Reading a nanobody interface against a DUF6894 protein

The target is a DUF6894 domain-containing protein from Methylobacterium, possibly just one domain of it.

Target sequence: MPRYYFDIDRGYSLIDNSGMVLHDGKHAHHEALQRAAEFACDANNLRSPGAIVVTVRDGPQSILLTVRLVCVVEGQDLPLGASAP

Starting nanobody: QVQLVESGGGLVQPGGSLRLSCAASGFISSIKQIAWFRQAPGKEREGVSWLHLKYNLTTYVDSVKDRFTISRHNANNTVYLQMNMLKPEDTAIYYCAAADSGEPSPRPGEYPYWGQGTQVTVSS

Co-folded model of the target and the binder:
Amino acid sequence: MPRYYFDIDRGYSLIDNSGMVLHDGKHAHHEALQRAAEFACDANNLRSPGAIVVTVRDGPQSILLTVRLVCVVEGQDLPLGASAP
Amino acid sequence: QVQLVESGGGLVQPGGSLRLSCAASGFISSIKQIAWFRQAPGKEREGVSWLHLKYNLTTYVDSVKDRFTISRHNANNTVYLQMNMLKPEDTAIYYCAAADSGEPSPRPGEYPYWGQGTQVTVSS
């Protein structure tokens, strides 16, 4: 069974040096989604307009897929501090 | 309720290597990351390397990337910092820190648990 690596970027970059042995790329896709969701449970990872990005590698420089989880906050009560002197 | 003890510091020539250890004890099941910070004379304490304990994910500041490696042995609850190709600018007191958040931070104030530090001196 192949080994897959799950790097995470969220304004910082966390590199997976251990990886995880999984049956196939379908299982790696599922694991990437679960890791993205786990990081999203920390509200600090959702504060900026950026994204939680999980990159799945199936080799040292071989990217299989990327998961991008984006939190969009929409509303009429925008911060008024931008109009301050 | 979490205790961290660093060891492995010392005096080394430029280009040399040292391996620092951080032994964690107490209520460590709540800890999500271990980090290494350092403080050079006359400078502020700065982050060096971070380890996400659940997924074994790592990050480094640019100045130590490719020279330092953070790693963990599960059997003895010890985190290591392997420091290779040491330079005089790496001279500092090195501190192990822990947090119950998995988000790496360059700010010492985000870390509730600290060791007492171990001195690393790189001298020509």

The site combines a strand running from Ser13 to Asp16, its neighboring loops, and helical residues including Arg35, Glu38 and Phe39. The nanobody meets it with its CDR2 and CDR3 loops. Numbering is sequential along each chain rather than by antibody convention, and every residue mentioned below position 50 belongs to the target, the rest to the binder.

The structures and binding effects here are computed, presumably reasonable guesses rather than measurements. Each round modifies the running best, initially the starting nanobody, and is compared with it.

Round 1. What does L57A do in CDR2, where Leu57 nestles against the target's Ile8, Leu14, Ile15 and Asp16? Result: it is predicted to weaken binding. Alanine reaches only Leu14, probably leaving this largely hydrophobic patch underfilled.

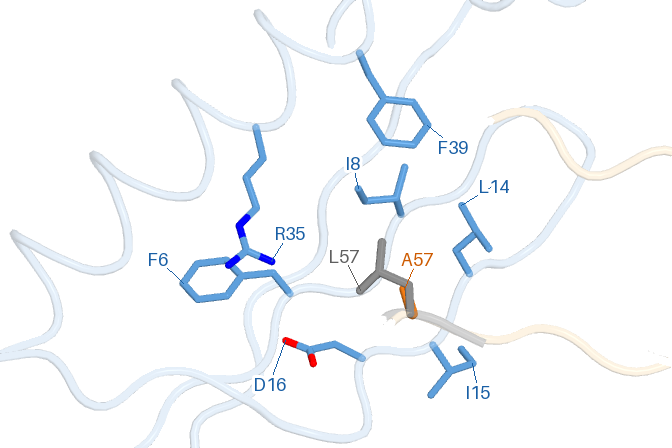
L57A near target Ile8, Leu14 and Ile15, with the old side chain gray, the new one orange and target residues blue. Each close-up shows one of several predicted models, with close polar atoms joined by dashes; the text goes by what most predictions agree on, which may be fewer bonds.

Round 2. How does T58V+T59I+S101N fare? Thr58 pairs backbones with Ile15 and hydrogen-bonds to Asn17, Thr59 bonds to Ser13's backbone and touches Leu14, and CDR3's Ser101 grazes Asp42. Result: a large predicted loss, with no reliable placement on the target. Removing the threonine hydroxyls may cost hydrogen bonds along the strand, though no substitution is tested alone.

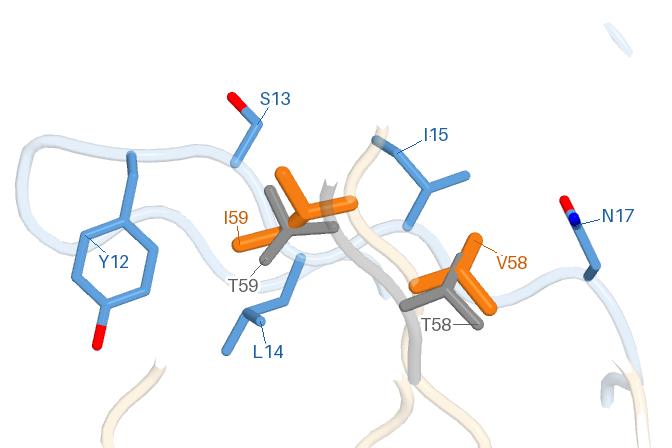
T58V+T59I beside target Ser13, Leu14, Ile15 and Asn17.

Round 3. What about Y55D+N56S+T59S? In CDR2, Tyr55 lies against Arg35, Glu38 and Phe39 and hydrogen-bonds to Glu38, while Asn56 bonds to Ser18 and Thr59 to Ser13. Result: the variant is expected to be a much weaker binder. Its pose is uncertain, and this round cannot apportion the blame.

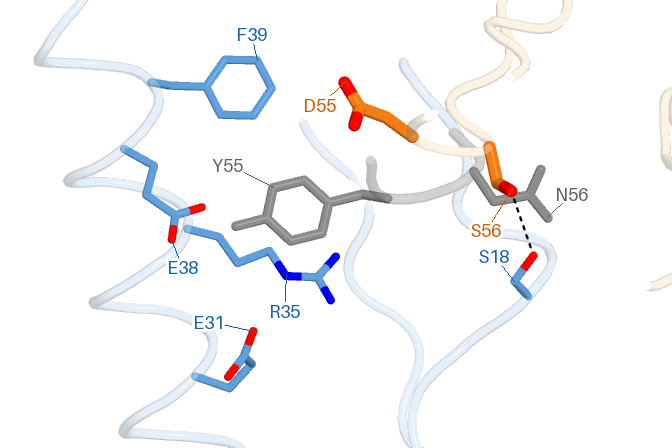
Y55D+N56S with target Ser18, Arg35, Glu38 and Phe39.

Round 4. What happens when Y55L puts leucine in place of that helix-facing tyrosine? Result: it underperforms in silico, and no dependable pose emerges. Leucine is hydrophobic but lacks the broad ring and the hydroxyl that can bond to Glu38, and either may matter.

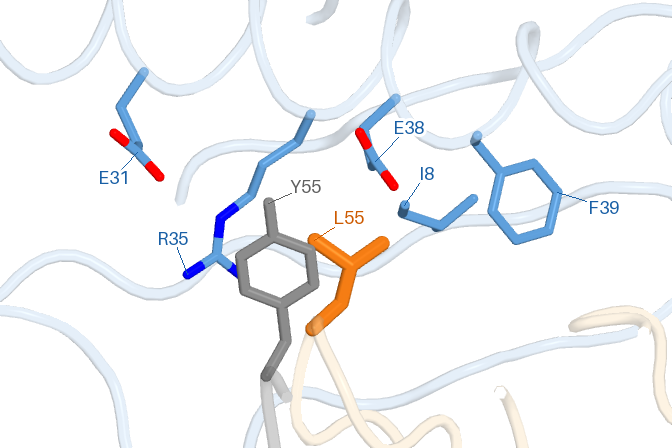
Y55L facing target Arg35, Glu38 and Phe39.

Round 5. How does L57F, an aromatic replacement, affect the contact with Ile8 and the strand? Result: it is expected to reduce affinity sharply. The binding geometry is unresolved, but taken with round 1, this suggests a space that suits leucine, with alanine too small and phenylalanine too bulky or rigid.

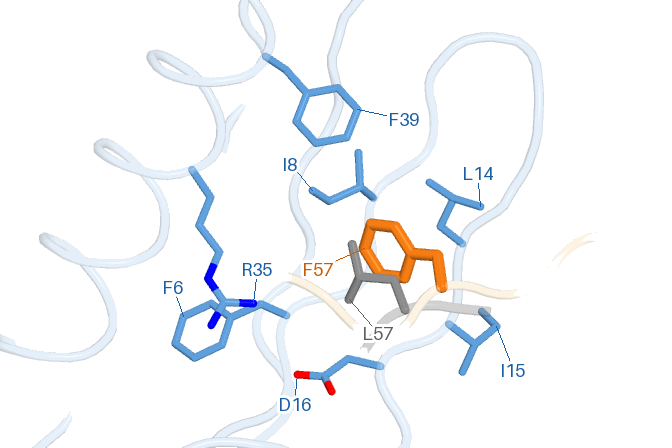
L57F among target Ile8, Leu14, Ile15 and Phe39.

Round 6. What does Y55D do alone, replacing Tyr55 beside Arg35, Glu38 and Phe39? Result: a large predicted loss, again without a trustworthy pose. Aspartate gives up the ring and probably brings negative charge near Glu38. This substitution could account for round 3 by itself.

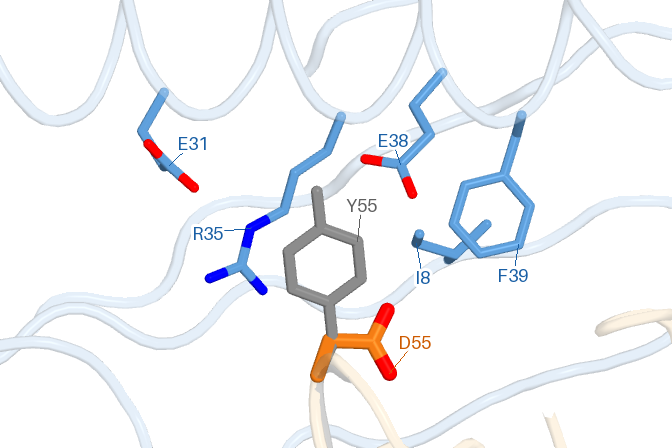
Y55D overlaid on the earlier design's pose, near target Arg35, Glu38 and Phe39.

Round 7. How does H52Y+E103I+P104V compare? CDR2's His52 touches Phe39. In CDR3, Glu103 contacts Tyr12 and Asn44 near the like-charged Asp42, and Pro104 rests on Tyr12 and Leu14. Result: it outperforms in silico and becomes the running best. Tyr52 and Val104 keep their predecessors' partners, while Ile103 meets Asn44 and Asn45. Reduced charge repulsion or a better hydrophobic fit could contribute, but the effects are inseparable here.

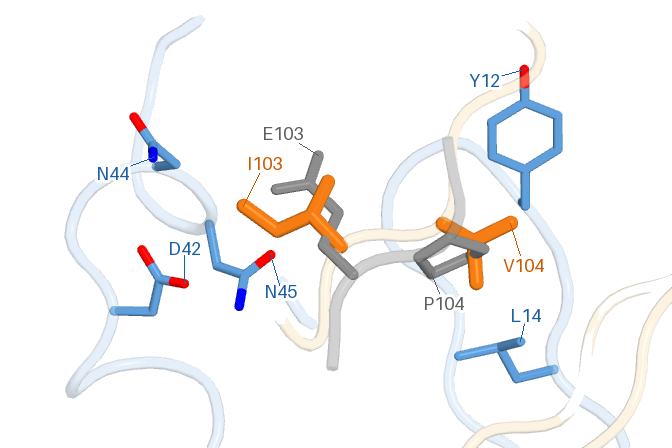
E103I+P104V with target Tyr12, Leu14, Asp42, Asn44 and Asn45.

Round 8. What follows from Y52N+K54Y+T59L in CDR2? Tyr52 touches Phe39, Lys54 forms a salt bridge with Glu38, and Thr59 engages Ser13 and Leu14. Result: it is predicted to weaken binding greatly, and the complex cannot be placed with confidence. A ring, a positive charge and a hydroxyl leave their positions together, and any could be responsible.

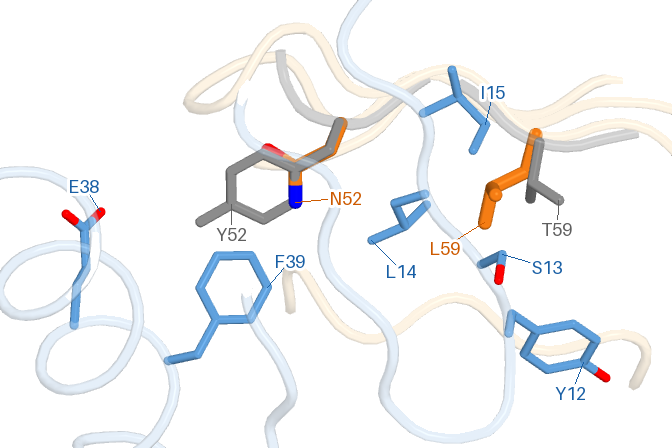
T59L+Y52N overlaid on the earlier design's pose, near target Ser13, Leu14 and Phe39.

Round 9. What does Y52W do, enlarging the ring that touches Phe39? Result: it underperforms badly in silico. Trp52 reaches Leu14 as well as Phe39, while Tyr55 loses touch with Phe39. Crowding is possible, but the contacts alone do not explain so large a drop.

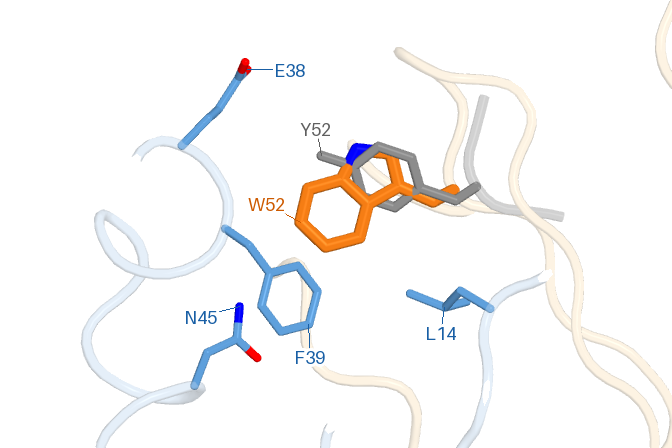
Y52W beside target Leu14, Glu38 and Phe39.

Round 10. What about S105R in CDR3, where Ser105 only brushes Tyr12? Result: a predicted gain, and the new running best. Arg105 lies against Tyr12, plausibly because its long chain and flat, positive tip suit an aromatic ring. Elsewhere, Tyr52 trades Phe39 for Leu14, and Leu57 gains contact with Phe39 as Tyr55 loses it.

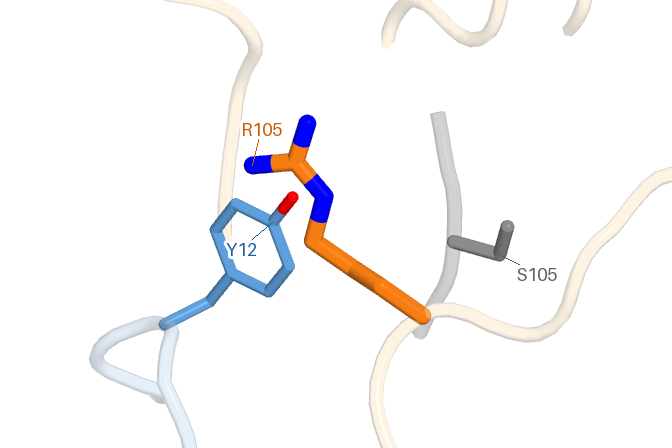
S105R next to target Tyr12.

Round 11. How does I103E+V104I+E110R fare in CDR3? Ile103 touches Asp42 and Asn44, and Glu110 skims Asn44. Val104 sits among Arg10, Tyr12, Leu14 and Phe39, its backbone bonded to Asn45. Result: predicted affinity is about unchanged, so the running best stays. Glu103 makes a backbone hydrogen bond to Asp42, Ile104 keeps most of valine's partners, and Arg110 still skims Asn44. Effects might cancel, but this casts doubt on charge relief as the explanation for round 7.

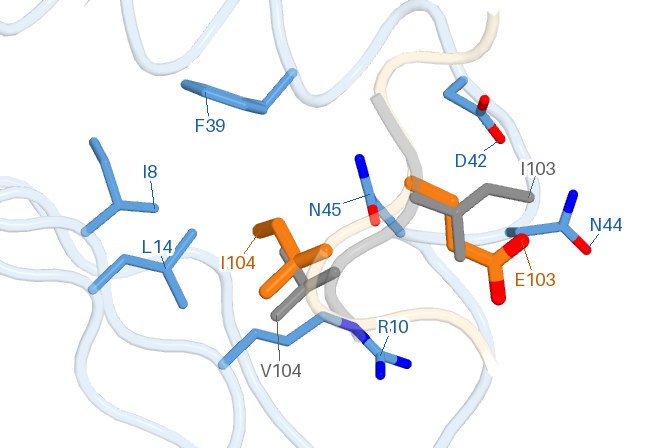
V104I+I103E with target Arg10, Leu14, Phe39, Asp42, Asn44 and Asn45.

Round 12. What happens when R105E reverses the charge beside Tyr12? Result: the variant is expected to be a far weaker binder. Glu105 makes no lasting target contact, and Asn56 loses a backbone bond to Asn17. Like serine, glutamate presumably lacks the reach or positive charge to engage the ring well.

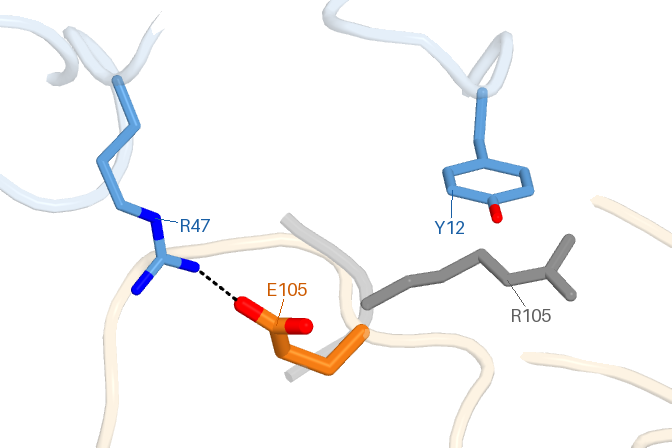
R105E with target Tyr12 and Arg47.

Round 13. What does V104Y do in the space bounded by Arg10, Tyr12, Leu14 and Phe39? Result: it is expected to reduce affinity substantially. Tyr104 gains contact with Asp9 and hydrogen bonds to the backbones of Tyr12 and Ser13, but leaves Phe39. The ring may fit poorly where a compact side chain sits well, despite the extra bonds.

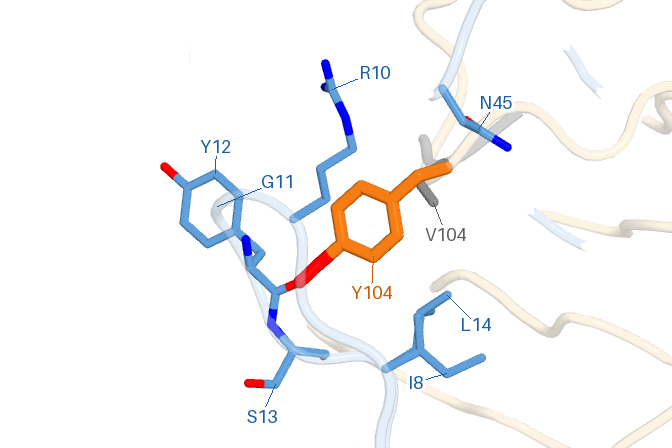
V104Y near target Arg10, Tyr12, Ser13 and Leu14.

Round 14. How does Y55L+T58S compare? Tyr55 now contacts Arg35 and hydrogen-bonds to Glu38, while Thr58 bonds to Ile15 and Asn17. Result: a large predicted loss. Ser58 preserves threonine's bonds, whereas Leu55 touches Arg35 and Phe39 but abandons Glu38. Round 4 makes leucine the likelier cause, although serine may contribute.

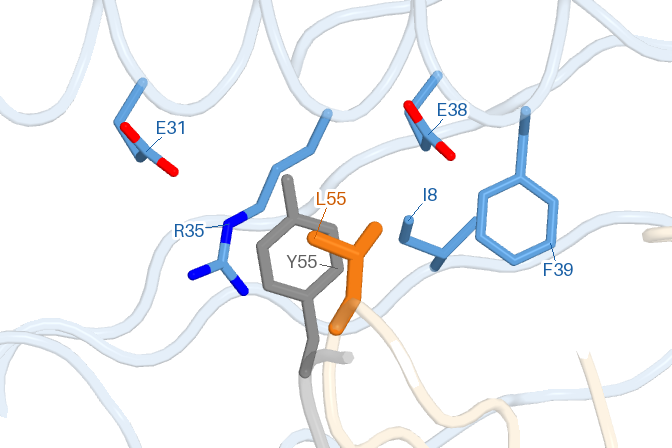
Y55L against target Arg35, Glu38 and Phe39.

Round 15. What about E110L, given Glu110's glancing contact with Asn44? Result: it is predicted to weaken binding severely. Leu110 has no stable partner on the target, Gly102 loses its backbone bond to Asn45, and Ile103 parts from Asn44. Since arginine appeared tolerated in round 11, a polar residue of either charge may help hold CDR3 in position.

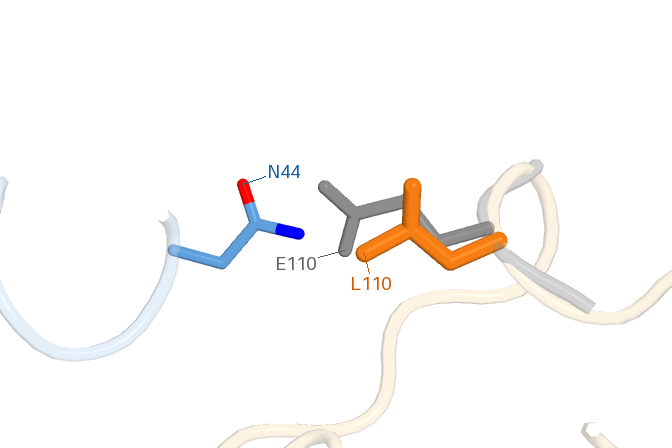
E110L near target Asn44.

Round 16. What does T59S+G102N do? Thr59 bonds to Ser13 and touches Leu14, while CDR3's Gly102 makes backbone hydrogen bonds to Asp42 and Asn45. Result: it is expected to enhance affinity and becomes the running best. Ser59 keeps the Ser13 bond but releases Leu14. Asn102 retains glycine's bonds and reaches Phe39, which Tyr52 also regains. Fuller coverage of Phe39 may help, though neither substitution is isolated.

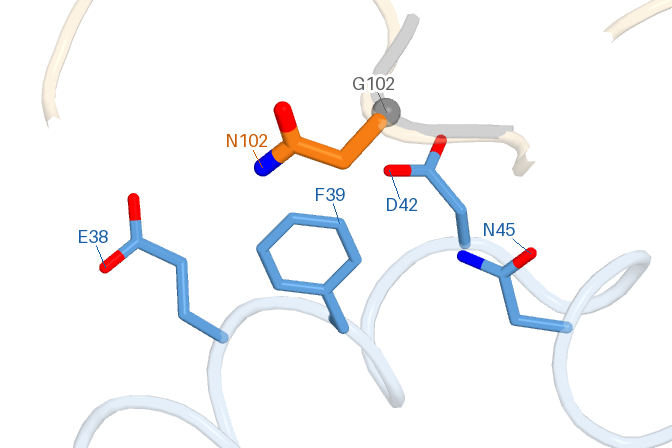
G102N with target Glu38, Phe39, Asp42 and Asn45.

The overall best design comes from round 16 and carries H52Y+T59S+G102N+E103I+P104V+S105R. It far outperforms the starting nanobody in silico, with a confidently modelled interface.

Final sequence: QVQLVESGGGLVQPGGSLRLSCAASGFISSIKQIAWFRQAPGKEREGVSWLYLKYNLTSYVDSVKDRFTISRHNANNTVYLQMNMLKPEDTAIYYCAAADSNIVRPRPGEYPYWGQGTQVTVSS

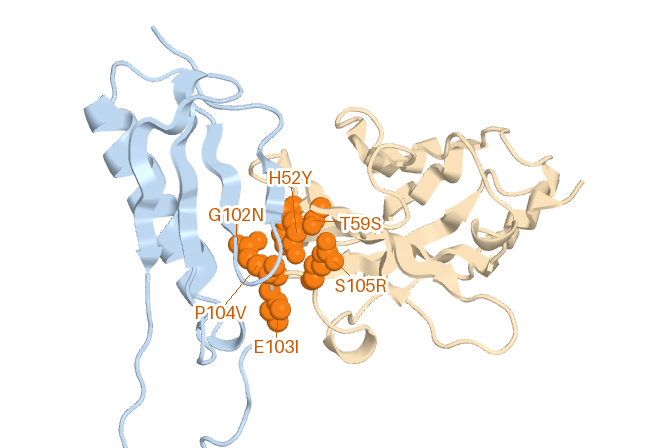
The whole final complex, with the target pale blue, the binder pale orange and side chains that differ from the start as orange spheres.

So what does this target want? In CDR2, the predictions favor leucine at 57, covering the target's Ile8, Leu14 and Phe39, and tyrosine at 55, against Arg35 and Glu38. Tyrosine at 52 sits well beside Phe39. Less directly tested are Lys54's salt bridge and the hydrogen bonds that Asn56, Thr58 and Ser59 make along the strand and adjoining loop, all retained in the best design.

In CDR3, they favor arginine at 105 against Tyr12, a compact hydrophobic residue at 104 and a polar one at 110. Asn102 appears useful near Phe39, while 103 seems more permissive.

The predictions argue against oversized rings at 52, 57 and 104, alanine at 57, leucine or aspartate at 55, glutamate at 105 and leucine at 110. More tentatively, they also disfavor replacing the hydroxyl-bearing residues at 58 and 59 with hydrophobic ones.